The target is an IS200/IS605 family transposase from Bacteroidota.

Target sequence: MIHSFVRNYLHITWSSKERIKVFNSFRVRISVKNFILEKTKEIQIPVLSVNVQSEHIHLLVDLPSDICLADFVQKVKGSSSYWINQERLVDGRFSWQRGYGAFSVSASQLEIVKSYIINQDSHHKIKSFEEEYNEWKNNYGFFDD

Starting binder sequence: MKYEVSVKDDDGNEIELSPEIERRMQKLQESRDEEAFILAHMLFDDLLEEFPDENFTVTMRKV

This is the structural model for those sequences.
Amino acid sequence: MIHSFVRNYLHITWSSKERIKVFNSFRVRISVKNFILEKTKEIQIPVLSVNVQSEHIHLLVDLPSDICLADFVQKVKGSSSYWINQERLVDGRFSWQRGYGAFSVSASQLEIVKSYIINQDSHHKIKSFEEEYNEWKNNYGFFDD
Amino acid sequence: MKYEVSVKDDDGNEIELSPEIERRMQKLQESRDEEAFILAHMLFDDLLEEFPDENFTVTMRKV
């Protein structure tokens, strides 16, 4: 018999509606980050990393097995969009694009994923994801020998 | 196949993908653990660019 005990590390990402760059200052991005950290703490979801970019979010969590992923994402996106509008953190009415990306992360991948999330500010200036892939592969090439 | 990858709309239906995106999805499905995360983000970014007005969810799970 196989027992399915799996740590559920997830890298979750979502964007502003139409990928509009709305979080244009460092102060705004930090404010959104802190809100997300407080909201995830309130609903007891351990956060390993979070990064807020001008038009999207990266979130790395340890999702408890009794929490539905879609419910978790909806709570964070819904409360944050409401709060962003109430505080008028951006010009005009803010909304997230519906939908999200969610990617399972094994324990062996955690350090690589954390590094990726931390370095998002430097990676997103002018690089394509293909350039990031090649750079990442070269930097962590010890996995390839 | 090393990863199960799903792209669905808000109603849970499969989205018809261009050949380029299907190729990238297949590459992700067969990827090594070390590169899977980056390839998943490349897929998500391609989907955002190809479907800027669509609502979709991308999930990836190791099989």

All structures and binding effects here are computed predictions, not laboratory measurements.

Q: The binder's Lys27 grazes the target's Tyr133, and its Glu54 grazes target Gln97. What do the mutations K27R and E54K do?

A: They are predicted to be neutral, so the starting design remains the running best. Arg27, in the first helix, rests against target Phe129, while Lys54, in a loop, finds no lasting partner. Binder His41 and Asp45 stop packing against Phe129, which may cancel any gain.

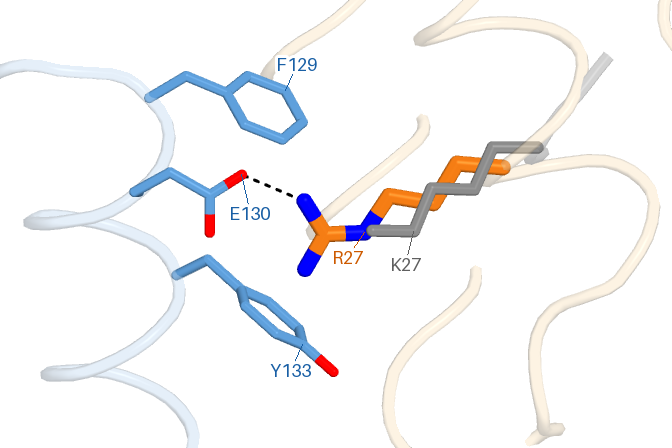
K27R near target Phe129, Glu130 and Tyr133, with the old side chain gray, the new one orange and target residues blue. These views use one predicted model apiece and draw its polar contacts as dashes; only those that persist from model to model count as bonds in the text.

Q: Met42, in the binder's second helix, lies against target Phe129, Glu130 and Tyr133. Val58, in its second strand, pairs backbones with target Tyr100 and Ala102 and touches Phe103. How do M42D and V58L fare?

A: Predicted binding is about level, and neither is kept. Asp42 gives up methionine's contacts, while Leu58 preserves valine's. Binder Phe37 trades target His11 and Tyr116 for Phe103, Val105 and Gln109, so losses and gains may balance.

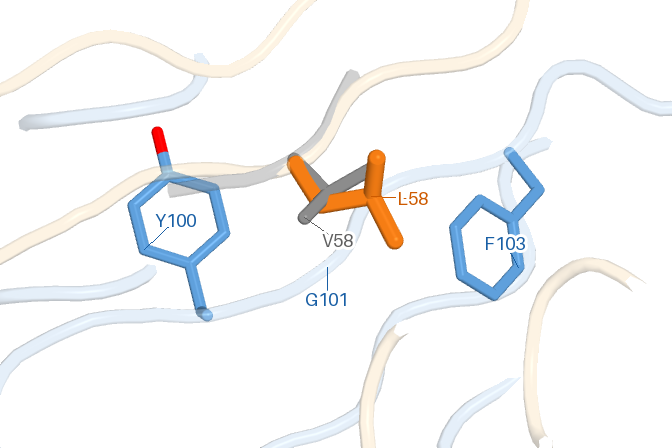
V58L beside target Tyr100, Gly101 and Phe103.

Q: Binder Ile38 sits among target Tyr116, Tyr133 and Trp136, and the binder's loop residue Phe56 shares a backbone hydrogen bond with target Tyr100. What follows from I38D and F56D?

A: The pair is expected to hurt and is dropped. The variant cannot be placed reliably on the target. Replacing hydrophobic side chains with charges probably costs packing, though either mutation could be responsible.

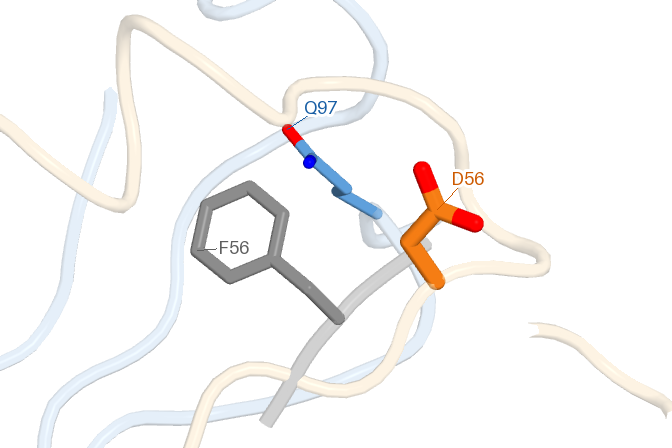
F56D near target Gln97, with the variant laid onto the earlier design's pose.

Q: Binder His41 and Asp45, both in the second helix, touch target Phe129, and Asp45 forms a salt bridge with target Arg19. What about H41E with D45Q?

A: This is a better predicted binder and becomes the running best. Glu41 hydrogen-bonds to target His56, His58 and Tyr116, a cluster of donors that plausibly suits a carboxylate. Gln45 stays against Phe129, and binder Glu49 takes over the bridge to Arg19. The round does not separate the two mutations' contributions.

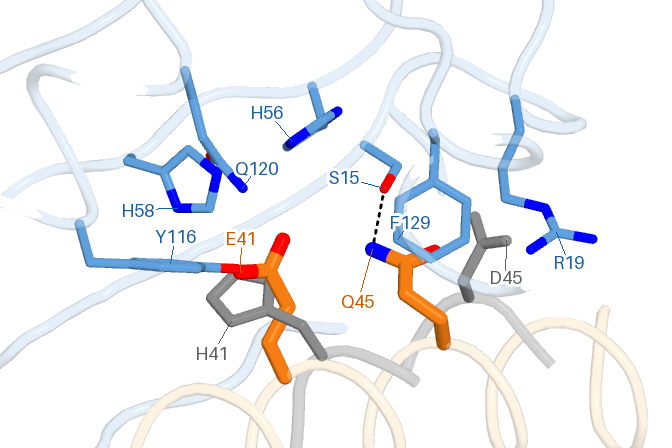
H41E and D45Q among target Arg19, His56, His58, Tyr116 and Phe129.

Q: Binder Ala40 nestles against target Phe103, while binder Phe56 bonds to the backbone of target Tyr100. What happens with A40E and F56L?

A: The variant is predicted to bind far worse, yields no dependable complex and is discarded. Glutamate may be too large and polar to sit against Phe103, and losing the ring at position 56 could also matter.

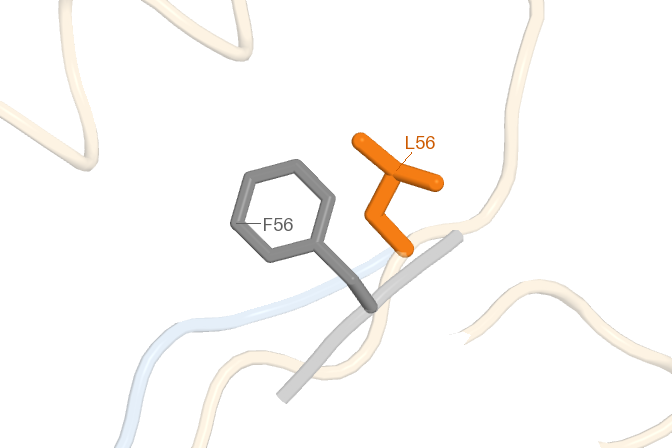
F56L, with no target residue close enough to draw.

Q: Leu48, in the binder's second helix, only brushes target Ser15, Gln97 and Arg98. What does L48F do alone?

A: It is predicted to diminish binding, so leucine stays. The ring may be hard to accommodate in this design, but the modelled placement is too uncertain to show why.

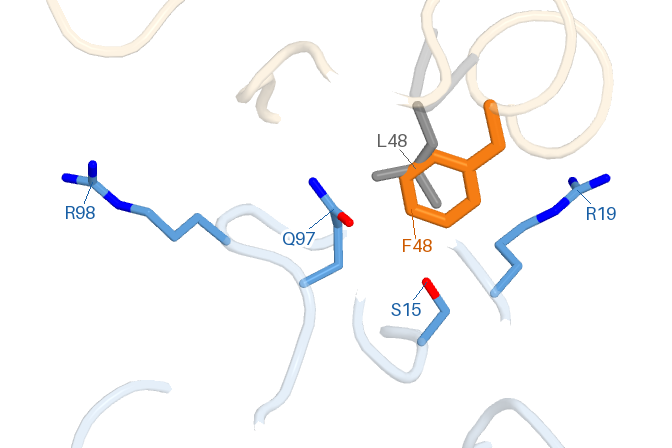
L48F near target Ser15, Arg19, Gln97 and Arg98.

Q: Binder Glu41 hydrogen-bonds to target His56, His58 and Tyr116, and binder Val58 lies along target Tyr100, Ala102 and Phe103. How does a variant with E41V and V58W compare?

A: It is a much poorer predicted binder, with no trustworthy binding arrangement, and is set aside. Valine cannot make glutamate's side-chain hydrogen bonds, and tryptophan may crowd the paired strands. Either could explain the loss.

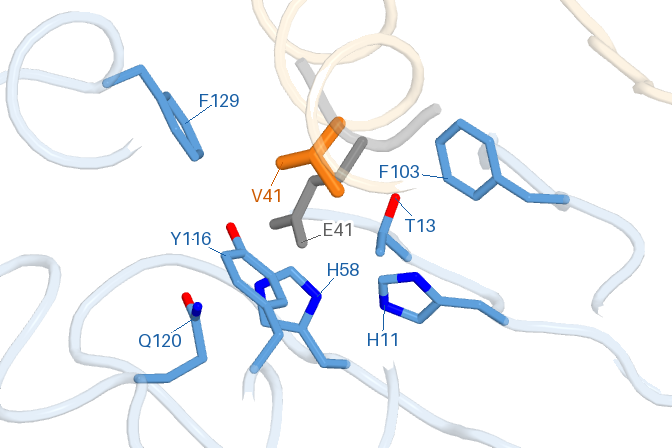
E41V among target His11, His58, Phe103 and Tyr116.

Q: Binder Ala40 meets target Phe103, and its neighbour Glu41 engages target His56, His58 and Tyr116. What is the effect of A40I and E41I?

A: Together they are predicted to be strongly deleterious, and neither is retained. No reliable complex emerges. Likely causes are the lost polar bonds at 41, excess bulk at 40, or both.

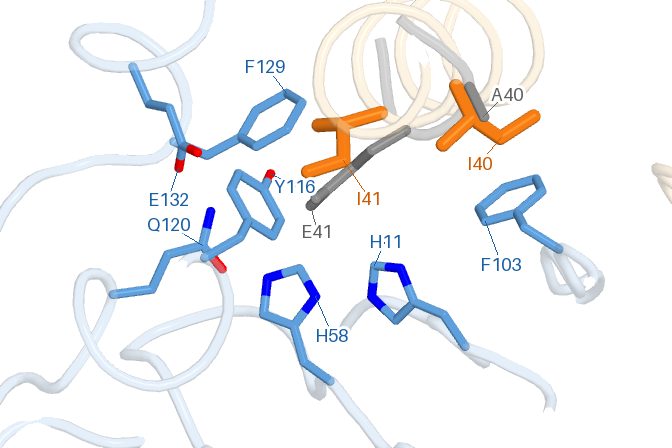
A40I and E41I near target His58, Phe103 and Tyr116, with the variant laid onto the earlier design's pose.

Q: Binder Glu49 leans on target Arg19 and forms a salt bridge with it. Binder Val58 pairs with target Tyr100 and Ala102 and touches Phe103. What do E49D and V58L bring?

A: They are predicted to boost binding, and both join the running best. The shorter Asp49 keeps the salt bridge, Leu58 keeps the strand contacts, and binder Phe37 gains target Phe103 and Val105. Snugger hydrophobic packing may contribute, although V58L is neutral when paired with M42D and cannot take the credit alone.

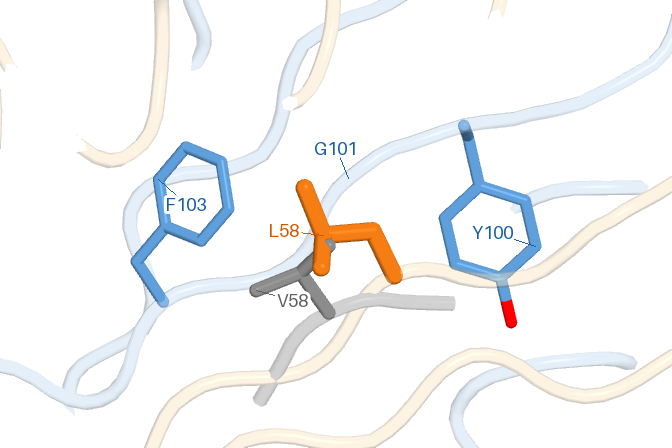
V58L alongside target Tyr100, Gly101 and Phe103.

Q: Thr59, in the binder's second strand, scarcely reaches target Ala102. What comes of T59S?

A: This mutation is expected to help and is carried forward. Serine's contact with Ala102 is just as faint. Elsewhere, binder Gln45 settles against target Arg19 and binder Ile38 leaves target Trp136. These contacts do not clearly explain the gain.

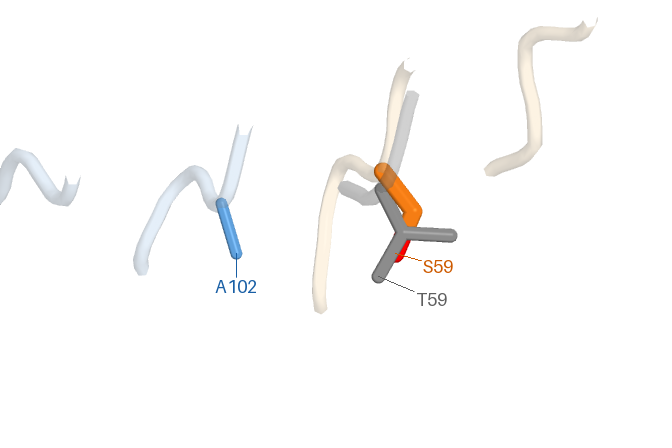
T59S next to target Ala102.

Q: In the binder's second helix, Phe37 covers target Phe103, Val105, Gln109 and Val113, while Phe44 covers target Thr13, Trp14, Gly99, Tyr100 and Gly101. How do F37M and F44L perform?

A: The variant is predicted to bind worse, leaving the running best unchanged. Met37 misses Val105, and Leu44 now meets target Thr13, Gly101, Ala102 and Phe103. Binder Asn55 also loses its hydrogen bond to target Gly99. A flexible methionine may fill its hydrophobic patch less well than a ring, though its effect is not isolated.

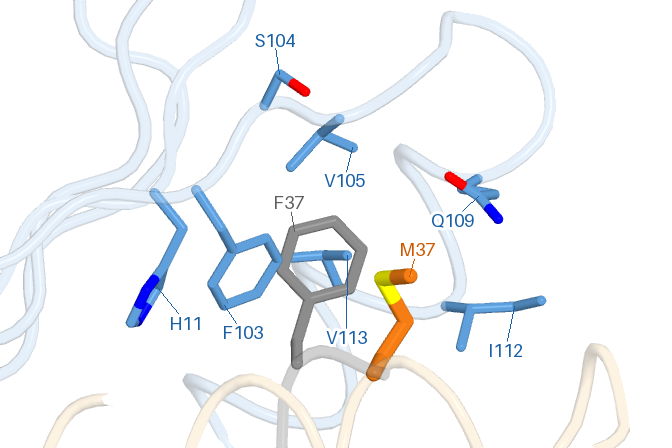
F37M against target Phe103, Val105, Gln109 and Val113.

Q: Binder Phe44 spans target Thr13, Trp14 and Gly99 through Gly101, and the binder's loop residue Asn55 bonds to the backbone of Gly99. What if F44L comes with N55D?

A: The combination is predicted to be beneficial and becomes the running best. Leu44 holds on to Thr13, Tyr100 and Gly101. Asp55 keeps the Gly99 bond and adds packing and a salt bridge with target Arg98. That charge pair is a plausible source of the gain, but leucine's share is unknown.

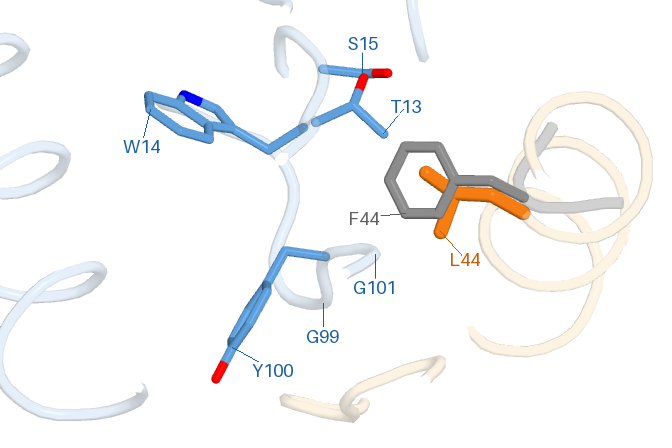
F44L among target Thr13, Trp14, Gly99, Tyr100 and Gly101.

Q: Binder Lys27 now has no stable target partner, and binder Leu48 rests on target Arg19 and Gln97. Where do K27E and L48F lead?

A: They make little difference to predicted binding and are not adopted. Glu27 hydrogen-bonds to target Tyr133, and Phe48 lies against target Ser15, Gln97 and Gly99. Given the earlier result for L48F alone, Glu27 may offset a cost, or the altered binder may accept the ring more readily.

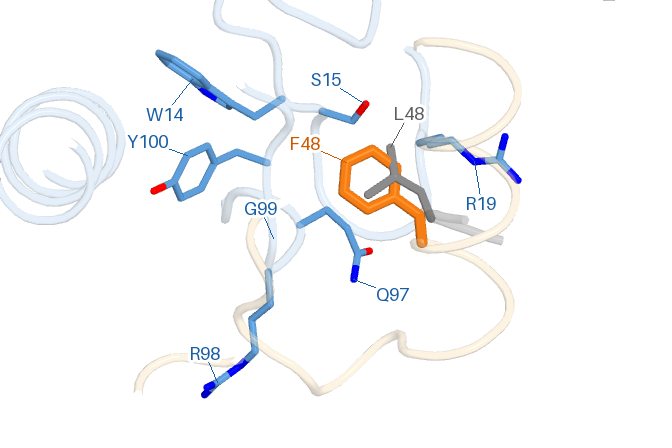
L48F beside target Ser15, Arg19, Gln97 and Gly99.

Q: Phe51, in the loop after the binder's second helix, makes only glancing contact with target Gln97. What does F51L do?

A: It is expected to hurt greatly, so phenylalanine stays. Leu51 has no persistent target contact, and the binder shifts. Its Glu41 moves against target His11 and Phe103 and loses the bond to His58, while its Ile38 leaves target Tyr116. Phe51 may therefore support the binder shape that holds the interface in position.

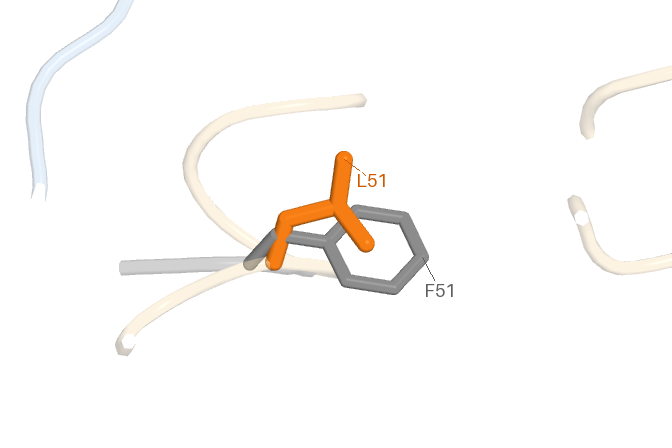
F51L, with the old binder laid onto the new pose and no target residue close enough to draw.

Q: Glu20, in the binder's first helix, has no regular target contact, and binder Ser59 just skims target Ala102. What results from E20V and S59I?

A: They give a poorer predicted binder and are dropped. Neither new side chain adds a contact, while binder Asp55 loses its bridge to target Arg98, and binder Ile38 and Leu48 lose some packing. The effect seems indirect. Together with T59S, it hints that position 59 prefers a small side chain.

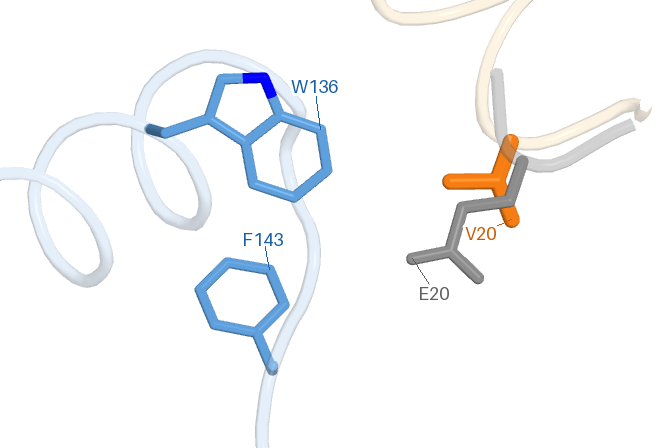
E20V with target Trp136 and Phe143.

Q: Arg24, also in the binder's first helix, lacks a consistent target partner. Binder Phe56 touches target Gly99 and pairs backbones with Tyr100. How do R24M and F56W turn out?

A: They are predicted to diminish binding sharply, and the running best stands. Met24 remains unengaged, while Trp56 keeps phenylalanine's contacts and adds packing against Tyr100. Binder Gln45 gains a hydrogen bond to target Arg19, and binder Leu44 loses target Gly101. These modest changes do not account for so large a drop.

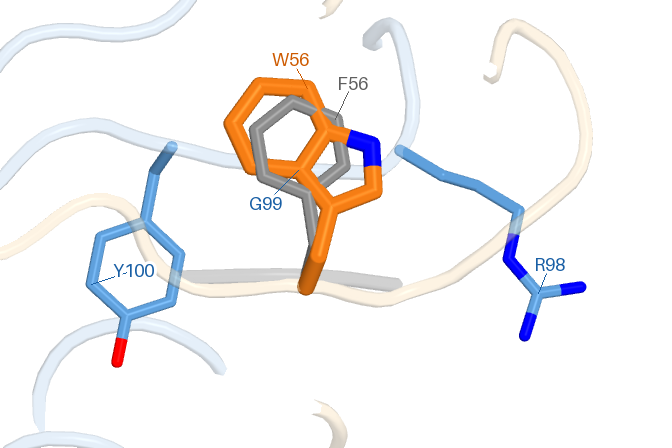
F56W near target Arg98, Gly99 and Tyr100.

The best design overall carries H41E, F44L, D45Q, E49D, N55D, V58L and T59S. It is predicted to bind far better than the starting design, with a confidently modelled interface.

Final binder sequence: MKYEVSVKDDDGNEIELSPEIERRMQKLQESRDEEAFILAEMLLQDLLDEFPDEDFTLSMRKV

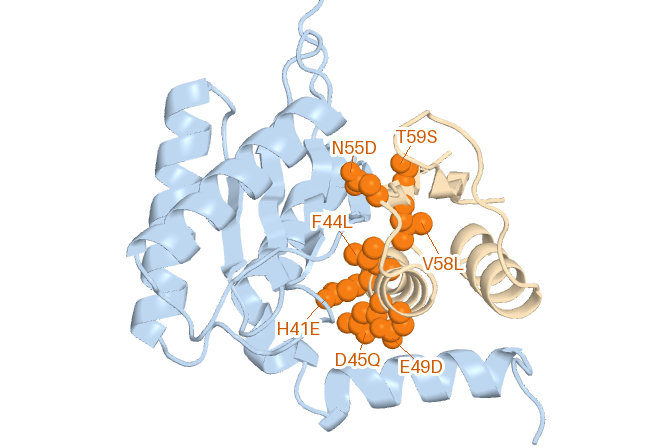
The final complex, with the target pale blue, the binder pale orange and side chains that differ from the start as orange spheres.

The predictions favor a binder that meets this target with a helix and an adjoining strand. Binder Phe56, Leu58 and Met60 pair backbones with target Tyr100, Ala102 and Ser104. Target Phe103 is best surrounded by hydrophobic side chains, including a ring at binder position 37 and a small alanine at 40. Binder Ile38, Leu39 and Met42 cover the target's aromatic Tyr116, Phe129 and Tyr133, and leucine suffices at binder position 44.

The favored designs also place acids where the target offers partners: Glu41 facing target His56, His58 and Tyr116, Asp49 facing Arg19, and Asp55 facing Arg98. Single mutations support serine at binder position 59 and phenylalanine at 51, although both hardly contact the target, and give no reason to put phenylalanine at 48. With less certainty, because the mutations come in pairs, the predictions argue against methionine at 37, charge at 38, bulk or charge at 40, hydrophobic residues at 41, tryptophan at 58 and replacing Phe56.